# Fitting a minibinder to the strands and loops of a DUF1579 protein

A proline sits in a loop of this DUF1579 domain-containing protein, and the starting design, an 81-residue helical minibinder, gathered hydrophobic side chains around its ring. The rest of the site lies largely on strands, where methionines and aromatic rings mix with arginines and other polar residues.

Target sequence: MKTKSLTLLALFLCMNLSFAQSFETDTESKTEVSKLHFMAGKWKGEGWMYTPDRQKMTFKQTENIQFKLDSTTLLIEGLGMNEGKIVHNAMAIVSYDKEQNLYSFRSYLQNGRKGEFKGELIDGKFYWYPNDNMRYIIALNDQGQWYETGEYKRENDWFQFFEMTLNKVD

Starting binder: SDEAAEALADLIRNDKEFSFQFMQASLFDPDGELTALNFEYILDPGDEEKDKEYLKKKAKLLEKRAKKSPQARRLWRRIKS

Computed backbone of the complex, before any changes:
């Protein structure tokens, strides 16, 4: 490569890097949200949960998880079906709350329910909390599957009311 | 009321979509009160009278939630229809 050509290429790369930096990314949020990379992708599988009538209902689920805004947020789209009918349709955005050092899980459902919940990453598992007595725990199991449980806090223990196992489909 | 409690019991037993939506409303109750009523009922298979009391409390709380939550409002309207 001629010296002039190498110099021109280096100058071009520097200019592009400088221009990209003019759109400042929140690097702390990017660092913390990027830790949720194990959730990214498209997932499909099934689960069960207790009904209000002390029975178990099964469902089929898809999740579509994408990084957005230069990996400072995670977009989650979930669809649950039972016997061909939609029983769960939700969108959520995960971001990082630097003041509390926690993830923020903002959820919106087709039925008009919405909320903002706290989340945290503990030992490679993502916990998020619908309220003080509820938690969902998302991790990869030994087979690389999305494994999720939902638990209700009793006085001295946690009761599991929900379980879901999804395979990555891309 | 006793009528609302009976309607709730019938719907959670016989309508899968209602049952799932009611469970979801319970799981995400911001104050955790409907959450607790739902799980205490699930975890404490009591006698008929205790079950009726849980259902009455759930129906009353759902009516209260219907003032602010579109999901709760639709569930409550199903009970009243």

Every structure here was predicted, and every effect on binding was estimated from the modelled interface, with nothing measured.

That proline is the target's Pro52. The binder's second helix ran from there across the target's Met49 and Met134, while its third helix lay against the target's Tyr152, Phe159 and Phe161. Each mutant was made from the best design so far and compared with it, and its mutations were kept only if it ranked higher.

## The helices over the target's Met134 and Tyr152

Thr35Trp + Lys57Glu gave a large predicted loss. In the binder's third helix, Thr35 had hydrogen-bonded to the target's Asn131 while resting on Met134 and Tyr152. Tryptophan kept the packing but lost the bond, and the binder's Leu27 also lost its hold on the target's Asn131 and Phe161. Binder position 57 made no lasting contact in either form, so crowding by the bulky indole is the likelier cause.

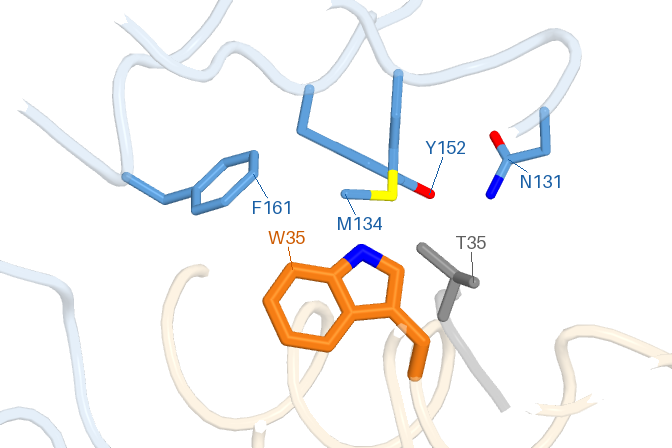
Thr35Trp, with the old side chain in gray, the new one in orange and the target's Asn131, Met134, Tyr152 and Phe161 in blue. Dashes in these pictures mark polar contacts in a single prediction; a bond that most other predictions lack is treated as absent in the text.

With Leu27Met + Leu43Ala, predicted affinity increased. In the second helix, Met27 kept leucine's contacts with the target's Met134, Phe161 and Asn131, and also reached Met49 and Tyr136. An unbranched, flexible side chain plausibly fits better among these methionines and rings. In the third helix, Ala43 stayed against the target's Arg154 and Phe159 but gave up Tyr152, which the binder's Glu40 now met with packing and a hydrogen bond. Either mutation could have driven the gain, and both were carried forward.

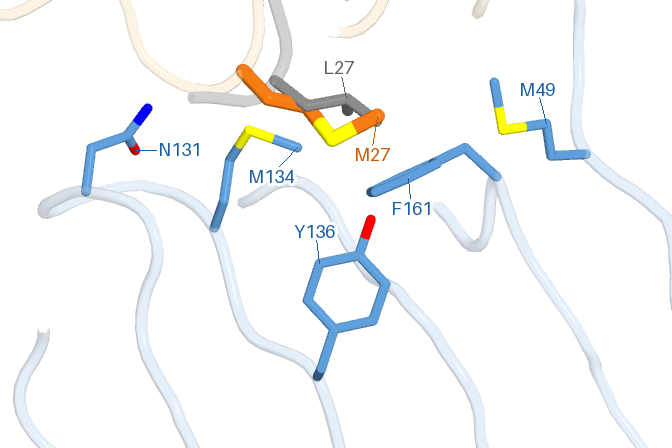
Leu27Met beside the target's Met49, Asn131, Met134, Tyr136 and Phe161.

## The loop facing the target's Arg113

Met27Lys + Phe28Asp ranked far lower. Lys27 only grazed the target's Met134 and Tyr136, where methionine had been well seated. In the adjoining binder loop, Phe28 had lain against the target's Arg113, Phe117, Trp128 and Pro130, whereas aspartate held only Arg113, adding a salt bridge. That ion pair apparently could not pay for bringing charges onto a mostly nonpolar surface.

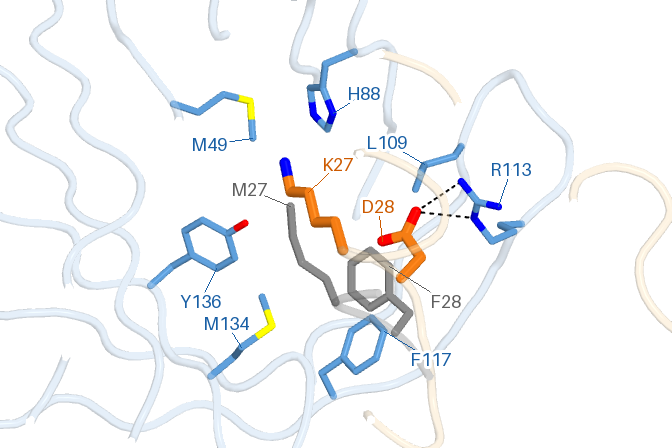
Met27Lys + Phe28Asp with the target's Met49, His88, Leu109, Arg113, Phe117, Met134 and Tyr136.

Ser26Asn + Phe28Met sharply decreased predicted affinity. The binder's Ser26 had brushed the target's Asn131, and asparagine found no stable partner. Met28 retained only the target's Arg113, and the binder's Gln24 and Met27 lost their hydrogen bonds to the target's Asn111 and Asn131. In this pairing, a hydrophobic replacement was not enough to reproduce the ring's contacts.

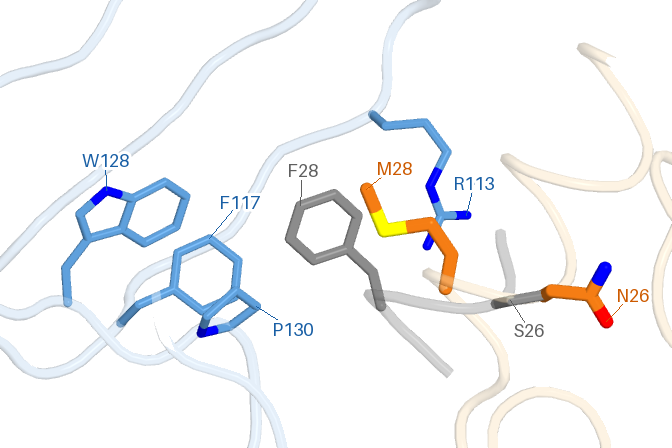
Ser26Asn + Phe28Met with the target's Arg113, Phe117, Trp128 and Pro130.

## Along the second and third helices and their loops

For Ala36Ile + Glu40Phe, the predicted loss was large. Both positions lie in the third helix by the target's Tyr152, which Ala36 had skimmed and Glu40 had hydrogen-bonded. The mutant could not be placed reliably on the target, so its contacts are unknown. Added bulk and the removal of a polar partner for the tyrosine are both possible causes.

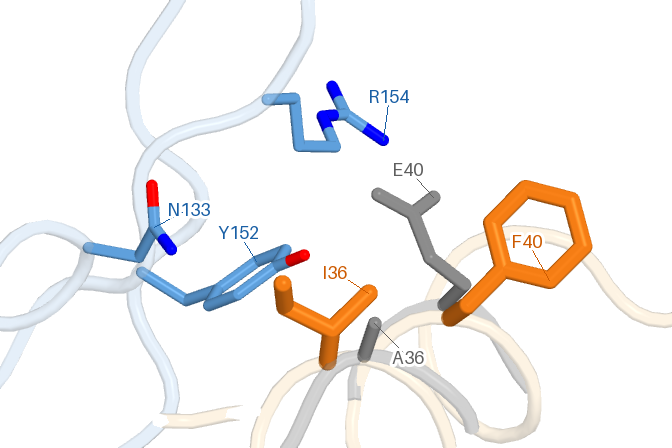
Ala36Ile + Glu40Phe with the target's Asn133, Tyr152 and Arg154.

Phe20Ala + Phe28Gln ranked about level with the best design so far and was not kept. The binder's Phe20, in the second helix, had covered the target's Met49, Met57, Val87 and His88, and alanine held none of them. Gln28 kept only the target's Arg113. The contacts do not explain why shedding so much packing cost so little, but the result warns against calling either ring indispensable.

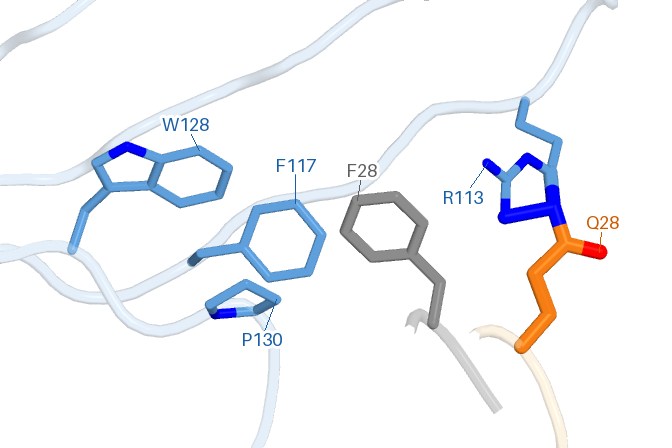
Phe28Gln beside the target's Arg113, Phe117, Trp128 and Pro130.

Predicted affinity fell steeply with Ala43Pro + Asp44Asn. At the end of the third helix, Ala43 had rested on the target's Arg154 and Phe159, and the binder's neighboring Asp44 had formed a salt bridge with that arginine. The replacements made only glancing contact around the target's Pro52 and Arg54. Proline lacks the backbone hydrogen that a helix uses, and asparagine lacks the charge, so either could have unsettled this corner.

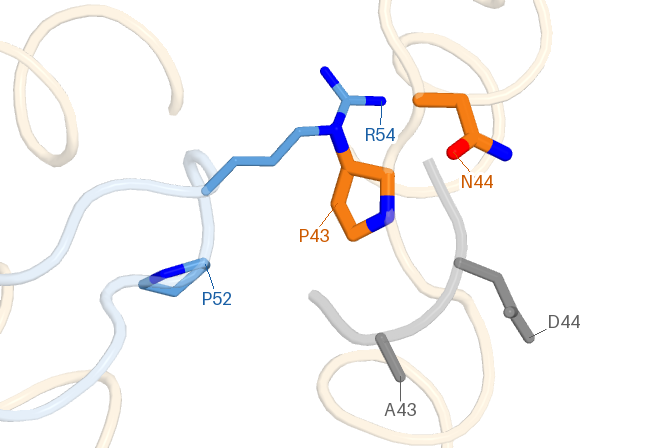
Ala43Pro + Asp44Asn near the target's Pro52 and Arg54, with the old binder laid onto the new pose.

Ile12Leu + Phe28Asp produced a large predicted loss. In the first helix, Leu12 kept the target's Pro52 but lost isoleucine's contact with Asp53. The binder's Asp28 again traded broad packing for a salt bridge to the target's Arg113. Both mutants carrying this aspartate fared badly, which suggests that it suits the site poorly, although it was never tested alone.

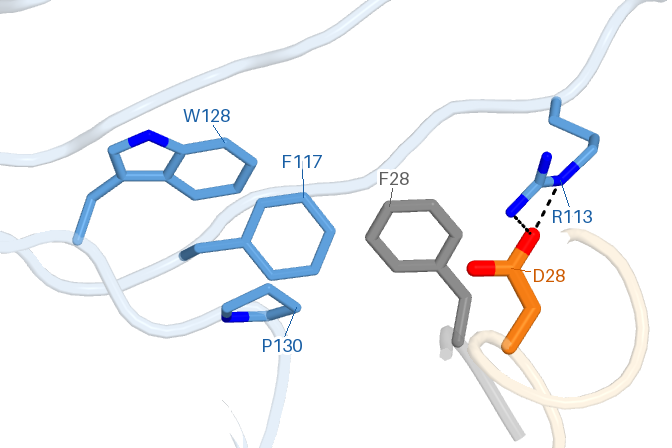
Phe28Asp beside the target's Arg113, Phe117, Trp128 and Pro130.

## Around the target's Pro52 and Arg54

The Ile42Asn + Asp51Pro mutant ranked much lower. From the third helix, Ile42 had touched the target's Tyr50, Pro52 and Phe159, and the polar asparagine held none of them. In the fourth helix, Pro51 removed a salt bridge to the target's Arg54. Lost hydrophobic packing and a proline-strained helix are both reasonable explanations.

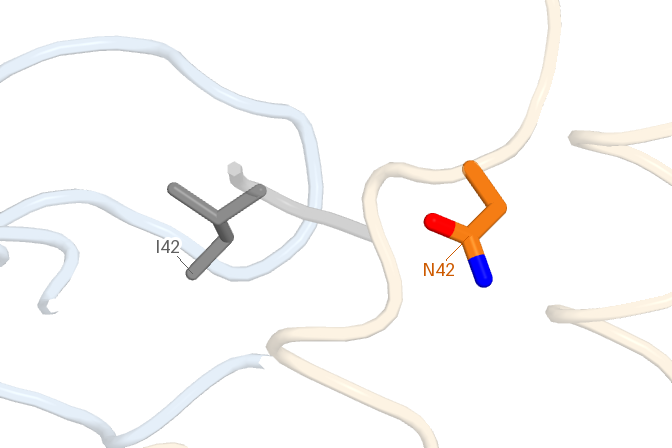
Ile42Asn, with the old binder laid onto the new pose and no target residue close enough to be drawn.

Ser19Arg + Ala43Pro brought a steep decrease in predicted affinity. The binder's Ser19, in the second helix, had sat against the target's Pro52, and Ala43 against the target's Arg154 and Phe159. No trustworthy arrangement of the mutant complex emerged. Arginine may be too large for its spot, and proline at 43 had already appeared in another large loss.

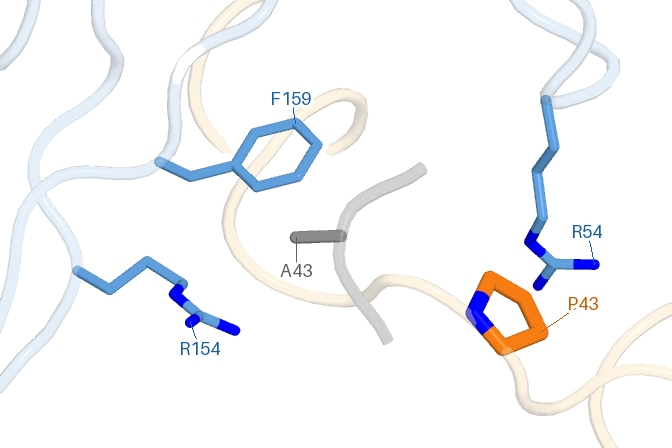
Ala43Pro near the target's Arg54, Arg154 and Phe159, with the mutant laid onto the earlier design's pose.

Ser19Ala + Asp51Ser gave a predicted gain. The mutated positions hardly explain it: Ala19 only brushed the target's Pro52, and Ser51 gave up the salt bridge to the target's Arg54. Elsewhere, the binder's Phe28 moved onto the target's His88 and Leu109 while keeping Trp128, and the binder's Asp29 gained a backbone hydrogen bond to the target's Asn131 as Met27 lost its own. Alanine favors helices and may have steadied the second one. Both mutations were carried forward, joining Met27 and Ala43.

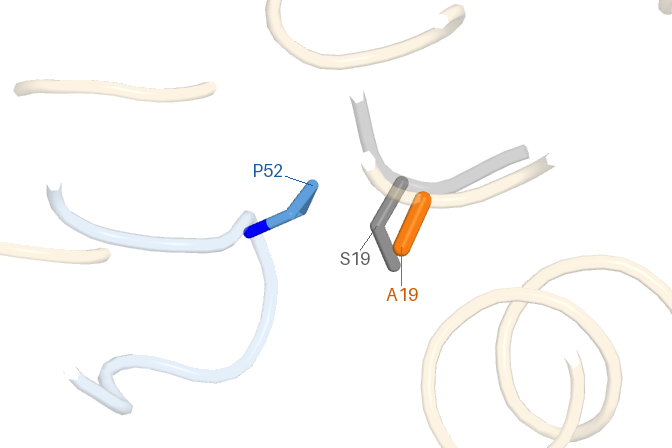
Ser19Ala beside the target's Pro52.

## The hydrophobic center and its rim

Gln24Met + Phe39Leu ranked far below the new best design so far. In the second helix, Gln24 had hydrogen-bonded to the target's His88 and Asn111. Methionine lay against the target's Met49 and His88 but could not replace those bonds. In the third helix, Leu39 kept the target's Tyr152 and Phe161 but fell short of Met134, which phenylalanine had reached. Both the polar and the nonpolar losses may have counted.

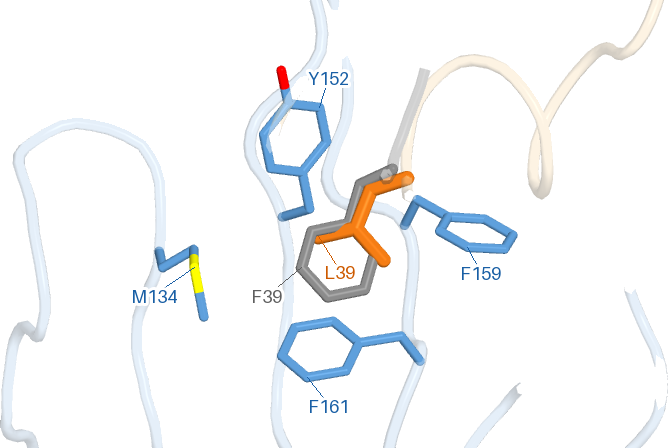
Phe39Leu among the target's Met134, Tyr152, Phe159 and Phe161.

A large predicted loss followed Ile12Leu + Met23Arg. The binder's Leu12 again let go of the target's Asp53. In the second helix, Met23 had nestled against the target's Met49, Tyr50 and Pro52. Arginine lost Tyr50 and found no salt bridge, probably leaving an unpaired charge in nonpolar surroundings.

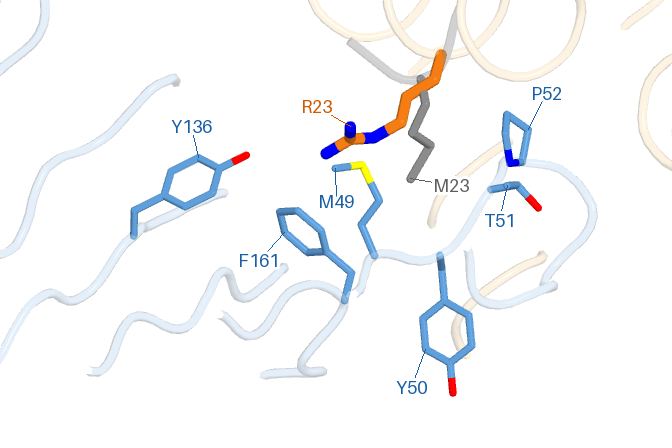
Met23Arg with the target's Met49, Tyr50, Thr51, Pro52, Tyr136 and Phe161.

With Phe22Ile + Pro45Tyr, predicted affinity decreased greatly. Ile22, in the second helix, still met the target's Pro52, and Tyr45, in the loop after the third, still met the target's Arg54. These unchanged partners leave the result unexplained, although the binder's Phe20 and Phe28 slipped off the target's Met57 and His88, hinting at a wider shift.

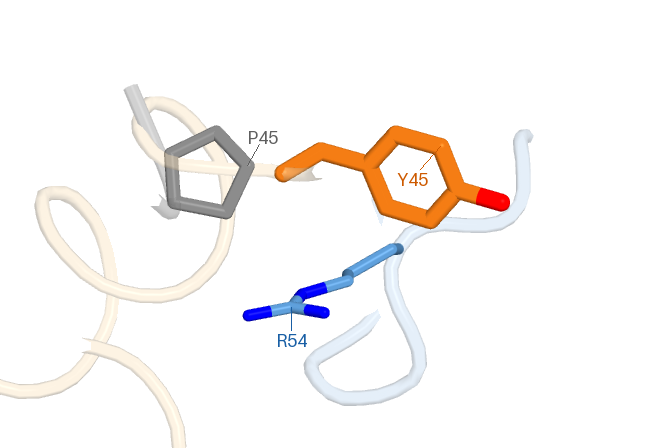
Pro45Tyr beside the target's Arg54, with the old binder laid onto the new pose.

Phe28Pro + Phe39Val ranked far lower. Pro28 lost the target's His88 and Trp128, though it touched Leu109 and Phe117 and made a backbone hydrogen bond to Arg113. The binder's Val39 reached only the target's Tyr152, leaving Met134 and Phe161. A constrained loop and a side chain too short to span its patch could each have contributed.

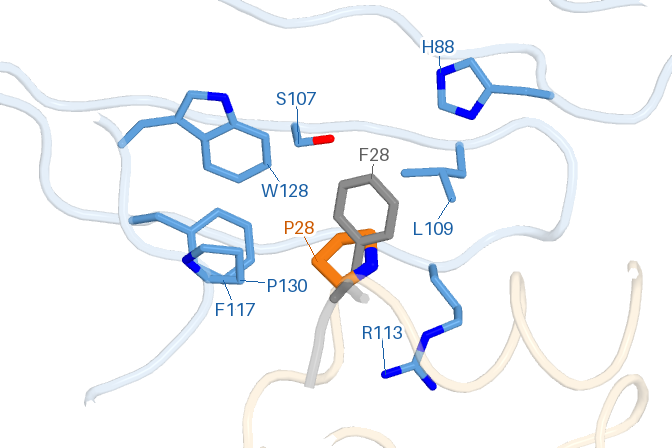
Phe28Pro with the target's His88, Ser107, Leu109, Arg113, Phe117, Trp128 and Pro130.

Ala36Leu + Arg74Tyr gave a predicted loss. Despite its size, Leu36 only skimmed the target's Tyr152, as alanine had. In the fifth helix, Tyr74 lost arginine's faint contact with the target's Asn111. Neither added useful packing, and the binder's Phe28 left the target's His88 and Leu109, which may account for the decline.

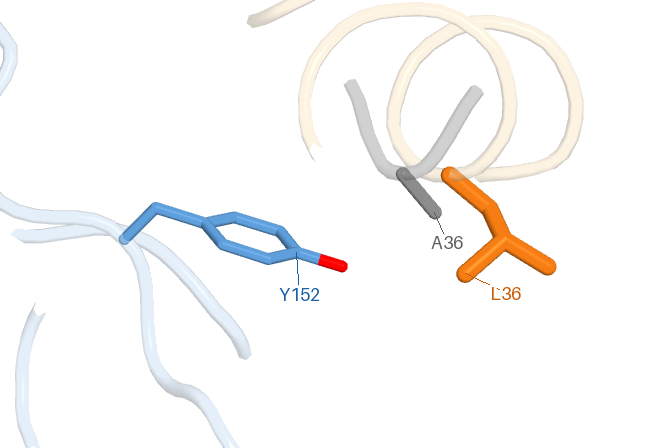
Ala36Leu beside the target's Tyr152.

Predicted affinity decreased with Phe39Leu + Pro45Ala. Leu39 once more missed the target's Met134, while Ala45 preserved proline's contact with the target's Arg54. The binder's Gln24 also came away from the target's Leu109 and Asn111. Every mutant that shrank Phe39 lost its Met134 contact and ranked lower, which suggests that the ring's reach matters, though each carried another mutation.

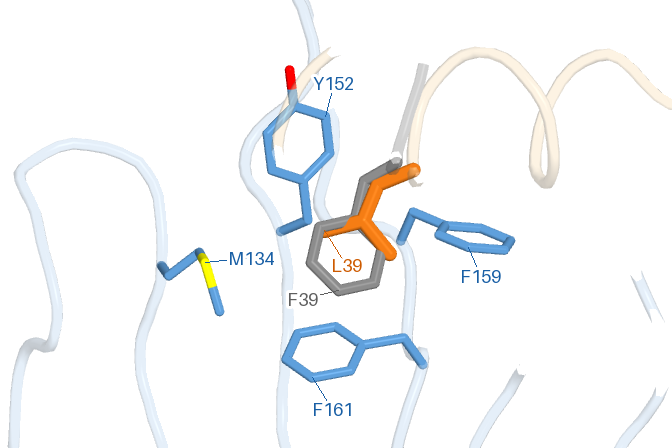
Phe39Leu with the target's Met134, Tyr152, Phe159 and Phe161.

## What this target wants from a binder

The best design overall combined Ser19Ala + Leu27Met + Leu43Ala + Asp51Ser. It ranked far higher than the starting binder, and its interface was predicted with confidence.

Final binder: SDEAAEALADLIRNDKEFAFQFMQASMFDPDGELTALNFEYIADPGDEEKSKEYLKKKAKLLEKRAKKSPQARRLWRRIKS

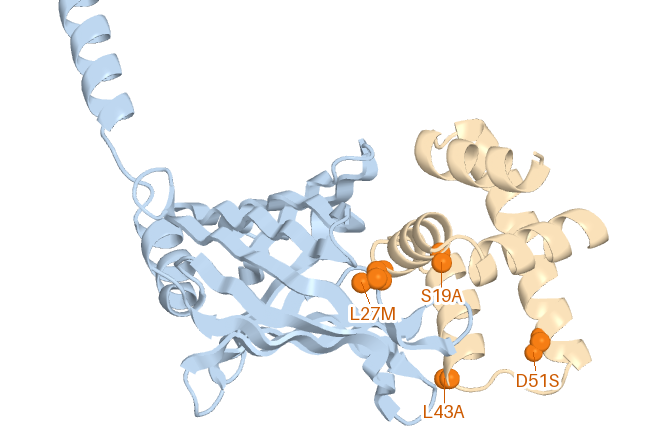
The whole final complex, with the target in pale blue, the binder in pale orange and the side chains that differ from the start as orange spheres.

The predictions favor a hydrophobic center with enough reach. At binder position 27, that means a flexible methionine, which in the final model touched the target's Met49, Met134, Tyr136, Phe161 and Phe162. At 39, it means a phenylalanine spanning the target's Met134, Tyr152 and Phe161. The binder's nonpolar Ile12, Phe22, Met23 and Ile42 covered the target's stretch from Met49 to Arg54. Phenylalanine is a sound choice at binder positions 20 and 28, although alanine and glutamine there were tolerated together.

Around that center, the predictions favor polar partners: the binder's Gln24 for the target's His88 and Asn111, its Thr35 for Asn131, and its Glu40 for Tyr152 and Arg154. Small side chains suited binder positions 19, 36 and 43, and the salt bridge from 51 was dispensable.

The predictions argue against charges at binder positions 23, 27 and 28, bulk at 35 and 36, a smaller residue at 39, a polar one at 42, and new prolines at 28, 43 or 51. Because the mutations always came in pairs, each of these preferences is an inference, firmest where different mutants pointed the same way.